The surface that this minibinder covered on its target, a GNAT family acetyltransferase, ran from a helix bearing charged and hydrophobic side chains, across neighboring strands, to loops rich in proline and other nonpolar residues.

The target's sequence was: MLETPRLILRQWEAKDRAPFAALNADSDVMRFFPAPLQKAESDNLVDRFSEGIAARGWGFWAVELKETHQFVGCVGLHPQPDKFHFSPCTEIGWRLAKAYWHQGVALEAAEACLTFAFEELALSEVVSFTSVLNTPSEKLMIRLGMNKAEEFVHPALPSAHRLAQHVLYRLCR

The 66-residue binder started as: SVNSRGFRVRIVREGEVFRVYMYLRDKDSDEFLLWGSFTVPAPDDEASLDEGYRRARNEYLDYFTF

Here is the predicted structure of the unmutated complex.
Amino acid sequence: MLETPRLILRQWEAKDRAPFAALNADSDVMRFFPAPLQKAESDNLVDRFSEGIAARGWGFWAVELKETHQFVGCVGLHPQPDKFHFSPCTEIGWRLAKAYWHQGVALEAAEACLTFAFEELALSEVVSFTSVLNTPSEKLMIRLGMNKAEEFVHPALPSAHRLAQHVLYRLCR
Amino acid sequence: SVNSRGFRVRIVREGEVFRVYMYLRDKDSDEFLLWGSFTVPAPDDEASLDEGYRRARNEYLDYFTF
């Protein structure tokens, strides 16, 4: 569990499924994915993220707003052992419900994750990557102090796919 | 079935195996593009088909884990 002035980053709970499914069904939130997710697909991701945190003590956390106890989204770290040419690495990622955009929430949560990565996990580097079309996420990577390293074709997407071209950012300790 | 708005699966028997074809939607072209394929041993049609669909769903959802 991580704590910030406004946020708790915690293990997933059953009550998180409905609001996570709602954000994964939102076409604006999901515009840089092949499609929005159906409920069963979203619930499967909750199971994966929950299992990952149980196994490692860290992962893609459920983010809760302290003041209202409401689910905000998902922010965290994920090991990438062998999928990319730059593997092994540890990535940082985020996905927030639209209601919490433009409030510094992603930045606050991501900064806490980076502190955890460098101080508790003693990592020398954290990476982040996204479609070259995802300008908002790239701007957040820059605000986090990360540096652009390269562009690449995502290995899990057909090269002709509109989202295939990605950008990689790195932050060293 | 693991078909969704962004994903399609087609399974074909090829002798002793099922071949599982996976397709991803591309909104710009309005088509599903061949992503890849894998095989599953087919000694038991029901169990082998279930495994093929399970693995295909996992491949698709791995993209959404960031």

The structures and binding effects that follow may be plausible, but all were computed and none was measured.

At the start, the binder's helix set L61 and D62 against the target's helix and Y63 and F64 against its loops, while the binder's second and third strands lay along target A156 to R162. Every substitution below was made in the binder.

The first variant, L61E, weakened the modelled interaction. Leucine had rested against target E41 and N44, and with glutamate the binder could not be placed reliably. A negative charge beside E41 was a likely cause.

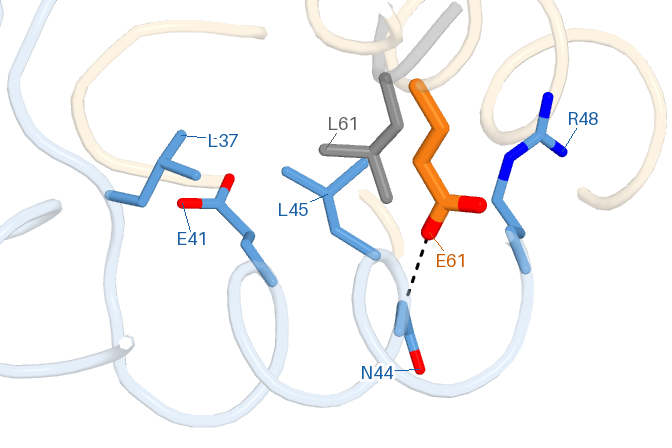
L61E is shown near target E41 and N44, with the old side chain gray, the new one orange and target residues blue. The close-ups each come from a single predicted structure, whose polar contacts are dashed; some don't hold up in repeat predictions, and the text doesn't count them.

Combining L24V with L61E also gave a poorer predicted binder than the start. L24, on the second strand, had touched target L157 and P158. No dependable pose emerged, and since L61E was unfavorable alone, valine's share stayed unclear.

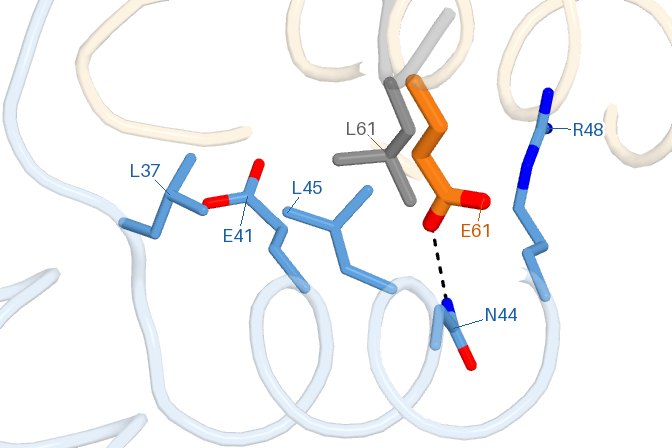
L61E is shown with target E41, N44 and L45.

R57Q with F66G was predicted to boost binding, and this became the best design so far. Helix position 57 only grazed the target before and after. At the binder's tip, glycine gave up phenylalanine's packing against target F49, F60, W94 and R95 but kept the backbone hydrogen bond to Q80. The contacts did not explain the gain, and neither substitution could be credited alone.

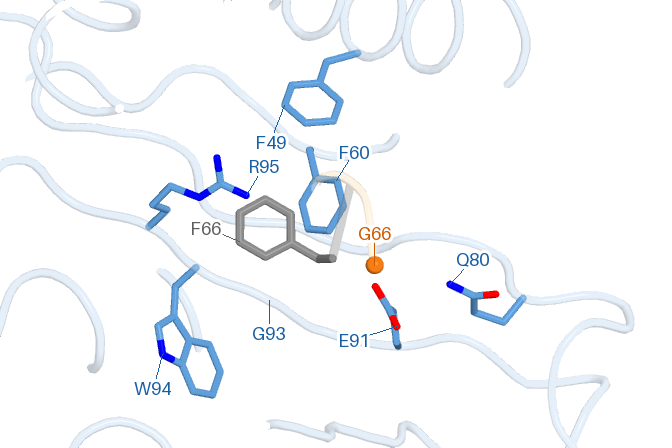
F66G is shown among target F49, F60, Q80, W94 and R95.

On that new background, D28F with Y63R made the modelled interaction weaker. Loop position 28 still leaned on target R162, although binder D26 lost its contacts with target H161 and R162. Y63 had nestled among target F33, P34, H154 and L157, whereas arginine reached only A156 and L157. That ring-rich patch probably suited an aromatic side chain better.

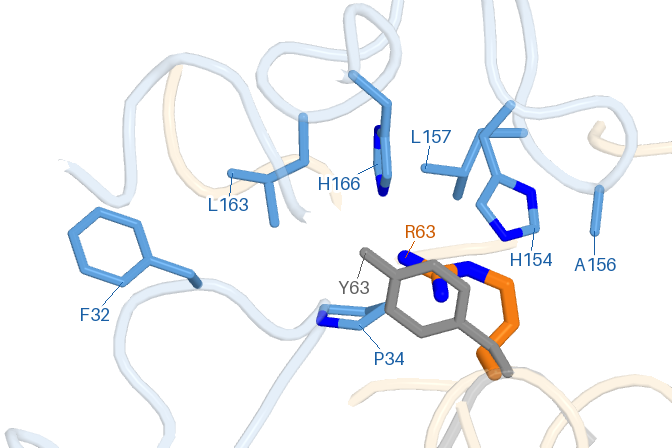
Y63R is shown beside target P34, H154, A156 and L157.

D62W with G66N produced a far poorer predicted binder. D62 had formed a salt bridge with target R48, and the G66 backbone had bonded to target Q80. The variant's placement was uncertain, so the missing negative charge could only be suspected.

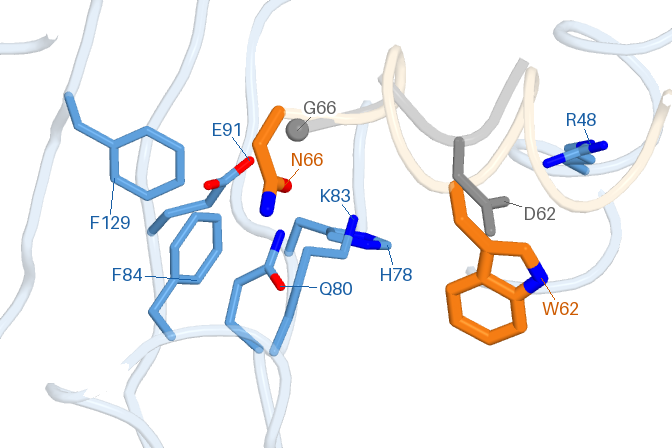
G66N and D62W are laid onto the earlier design's pose, near target R48, Q80 and E91.

Y60Q alone was predicted to diminish binding sharply. This helix tyrosine had lain against target P34, and glutamine left no trustworthy pose. Aromatic rings pack well on proline, and a flexible polar side chain presumably could not supply the same flat surface.

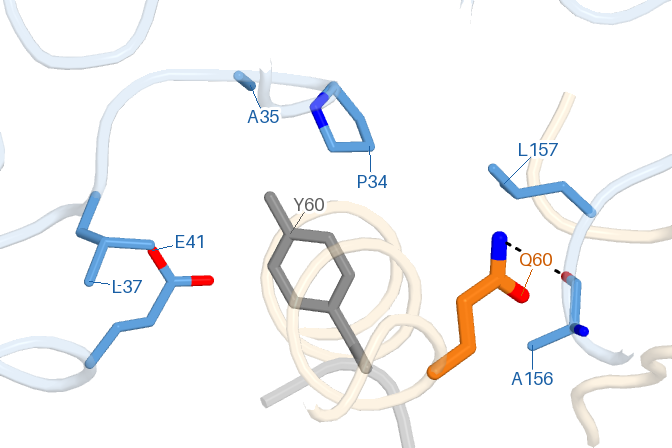
Y60Q is shown near target P34, A35 and L37.

L61E, now added to the design carrying Q57 and G66, made the modelled interaction much weaker. Leucine's packing on target E41 and N44 again gave way to an uncertain placement.

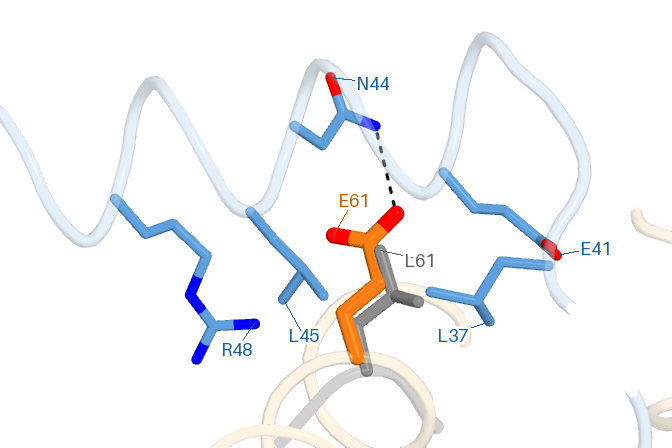
L61E is shown facing target E41, N44 and R48.

With L61H, predicted binding also fell steeply, and the binder had no reliable position. Histidine carries no negative charge, so repulsion from target E41 could not be the whole explanation. More likely, leucine's shape and nonpolar surface fitted the carbon portions of target E41 and N44.

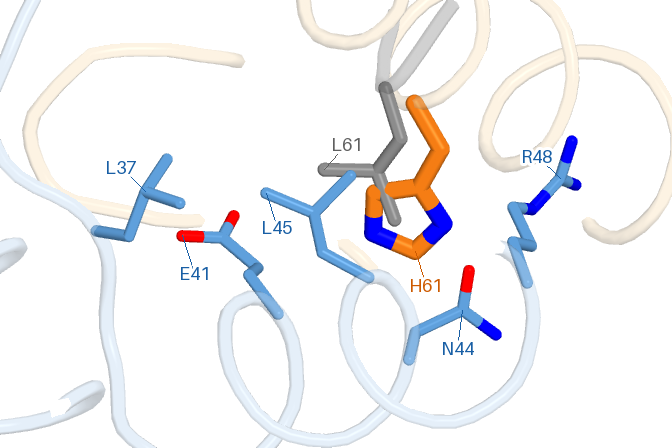
L61H is shown facing target E41, N44 and L45.

F64I left predicted binding about the same and was not kept. Isoleucine held on to target F33, L37 and L45 and the backbone hydrogen bond to R95, but let go of M30 and P34. Elsewhere, binder R25 and K27 gained hydrogen bonds to the target's backbone while binder L24 and D26 lost contacts, so the changes may have balanced.

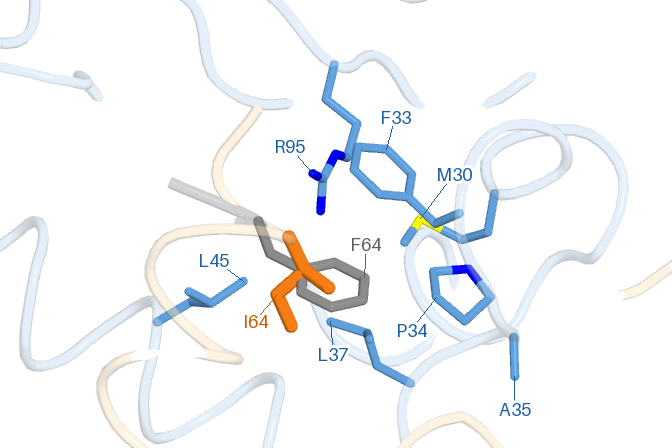
F64I is shown among target M30, F33, L37 and L45.

The modelled interaction grew stronger with G66Q, which joined the best design so far. In place of glycine's backbone bond to target Q80, glutamine packed against target F129 and hydrogen-bonded to H154. Its length and amide tip seemed to suit these partners, outweighing some packing lost by binder L24 and L33.

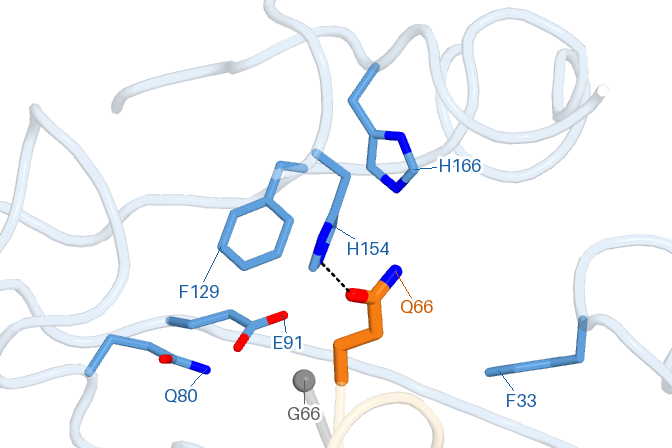
G66Q is shown with target Q80, F129 and H154.

Q57H gave a poorer predicted binder. Glutamine had brushed target E41 and R48, and histidine brushed only E41. Farther away, binder L24 traded target P34 and H161 for P158, and binder D26 gained a salt bridge to target R162. These mixed shifts offered no clear explanation.

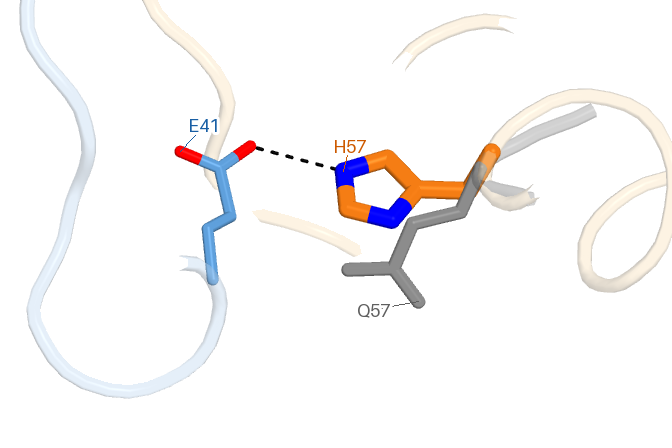
Q57H is shown near target E41.

R25P greatly weakened the modelled interaction. This second-strand position kept its backbone hydrogen bond to target H161 and even gained packing on P34. However, binder L24 slipped from target P34 to P158, and binder D26 lost its packing on target H161 and its hydrogen bond to R162. Proline restricts the backbone and lacks an amide hydrogen, so it probably distorted the strand.

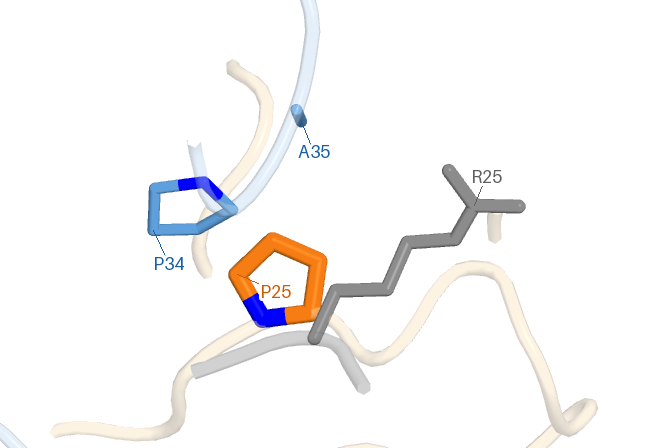
R25P is shown beside target P34 and A35.

Together, F64L and Q66R were predicted to diminish binding. Leucine, like isoleucine before it, lost target M30 and P34. Arginine stayed against target F129 but hydrogen-bonded to H166 instead of H154. Either the smaller hydrophobic group or the longer, charged terminal side chain could have been responsible.

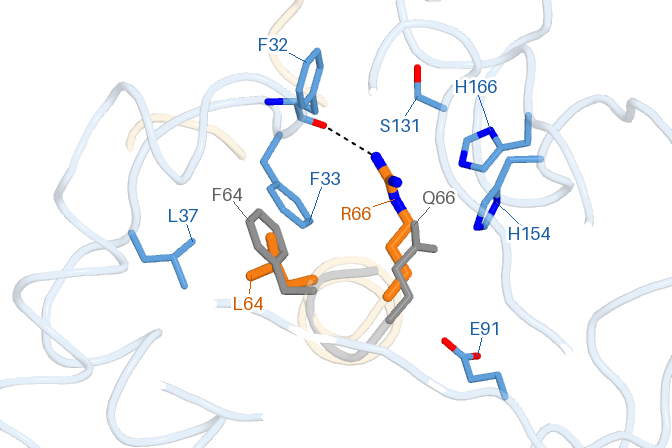
F64L and Q66R are shown with target F33, L37, H154 and H166.

R25Y made a better predicted binder and was carried forward. The backbone bond to target H161 persisted, and neighboring binder L24 added packing on target P158. Tyrosine made no new contact of its own, but it is well suited to strands, so it may have steadied a segment that proline had disturbed.

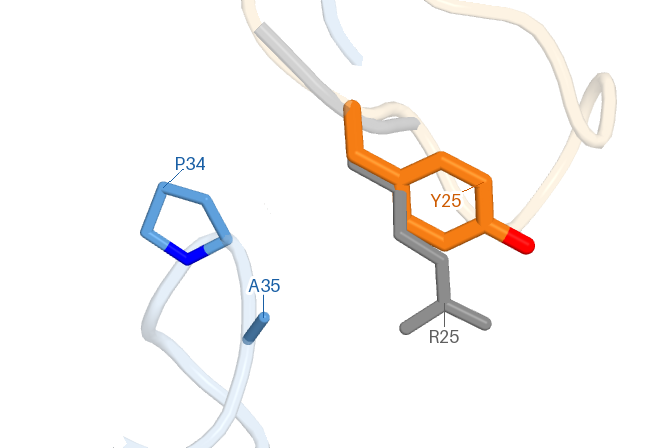
R25Y is shown beside target P34 and A35.

With D62W and Q66N, the modelled interaction became far weaker. Tryptophan lay against target R48 but could not form the salt bridge, and the shorter asparagine bonded to target E91 while leaving F129 and H154. New contacts, including a salt bridge from binder E59 to target K83, did not compensate. W62 and N66 were only ever tried together, so their effects could not be separated.

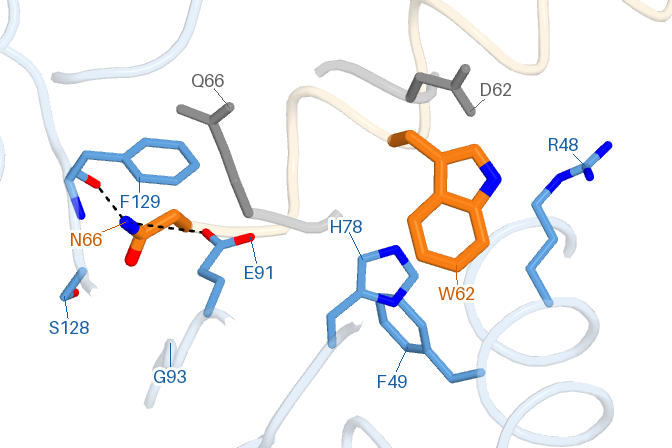
Q66N and D62W are shown with target R48, E91 and F129.

F64Y with T65E left the modelled interaction essentially unchanged, and the best design so far stood. Tyrosine preserved phenylalanine's contacts and added a hydrogen bond to the backbone of target A35. Glutamate stayed on target F49, adding a salt bridge to R48 and a hydrogen bond to H78. The cost of stripping water from these polar groups may have cancelled the benefit.

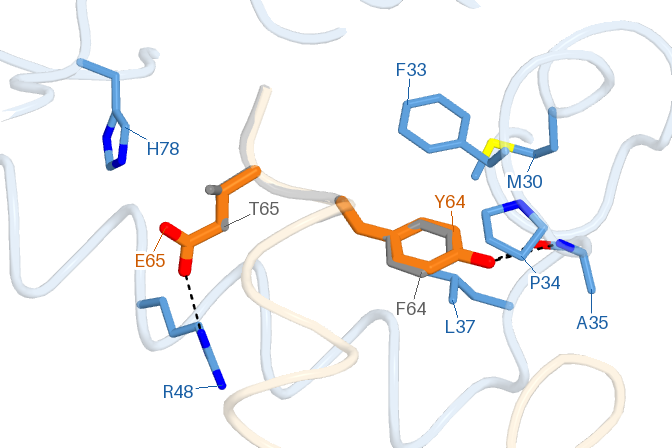
F64Y and T65E are shown with target A35, R48 and H78.

L24M with L61G yielded a much poorer predicted binder, whose placement was unreliable. L24 had touched target P34, P158 and H161, and L61 had covered target E41 and N44. Glycine removes the side chain and tends to loosen helices, which fitted the other losses at position 61, though methionine may have contributed.

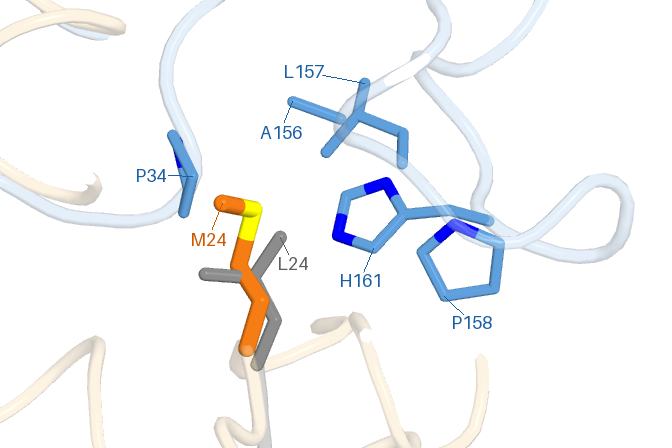
L24M is shown among target P34, P158 and H161.

Predicted binding held steady with L33T and L34M, and neither was retained. On the third strand, threonine lost leucine's contact with target H161, while position 34 still only skimmed target P158. This edge of the interface appeared tolerant.

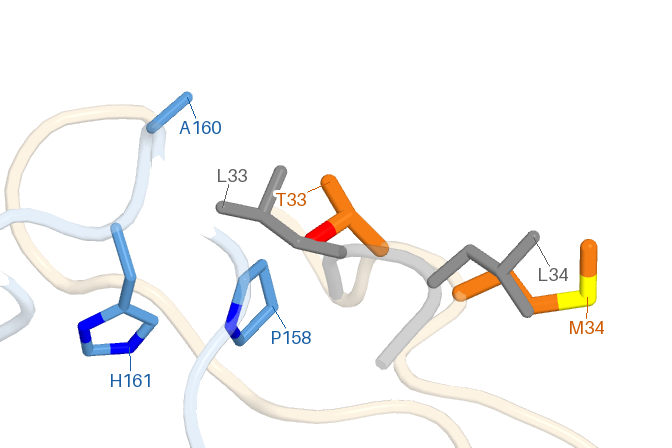
L33T and L34M are shown near target P158, A160 and H161.

L34E with W35M strengthened the modelled interaction, and both were kept. Position 34 remained at the fringe of target P158, while methionine gave up tryptophan's hydrogen bond to the target A156 backbone and only grazed A156 and P158. Elsewhere, binder L33 gained packing on target A160 and binder Y63 a hydrogen bond to target H166, although binder L24 left target P158. Removing the bulky ring perhaps let the binder settle differently, but neither substitution was tested alone.

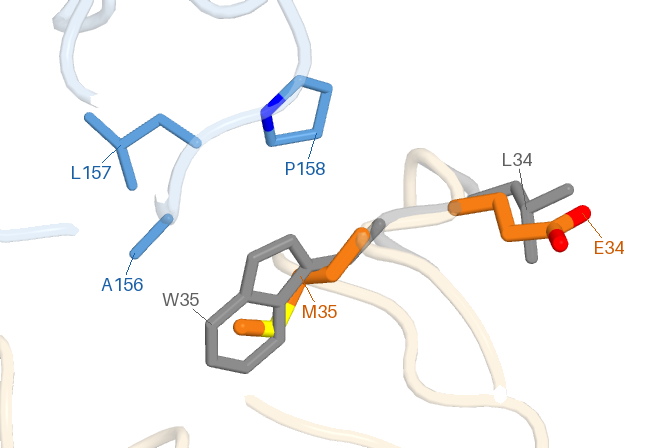
W35M and L34E are shown near target A156, L157 and P158.

That variant was the best overall and a far better predicted binder than the start, with a confidently modelled interface. Its net substitutions were R25Y, L34E, W35M, R57Q and F66Q.

Its sequence was: SVNSRGFRVRIVREGEVFRVYMYLYDKDSDEFLEMGSFTVPAPDDEASLDEGYRRAQNEYLDYFTQ

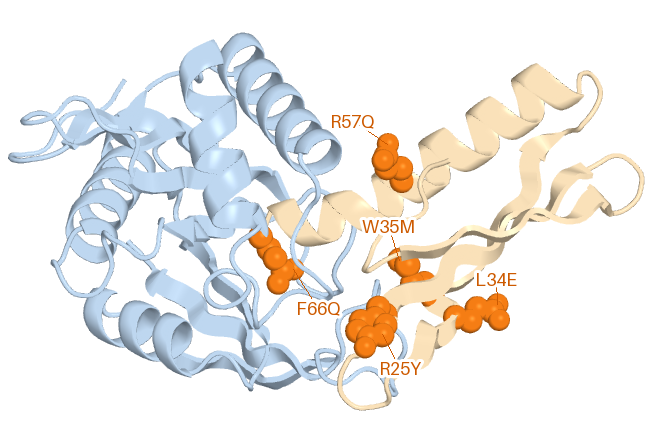
The final complex is shown with the target pale blue, the binder pale orange and the side chains that differ from the start as orange spheres.

Taken together, the predictions favored a binder helix with leucine at 61 against target E41 and N44, an aromatic ring at 60 on target P34, and a large, mainly hydrophobic side chain at 64 among target F33, L37 and L45. Paired substitutions suggested, less firmly, keeping tyrosine at 63 and aspartate at 62 opposite target R48. Beyond the helix, the models preferred glutamine at 66, reaching target F129 and H154, and tyrosine at 25, with its backbone bonded to target H161. They argued against proline in that strand, against glutamine at 60 or polar side chains at 61, and against assuming that extra hydrogen bonds alone would make a better predicted binder.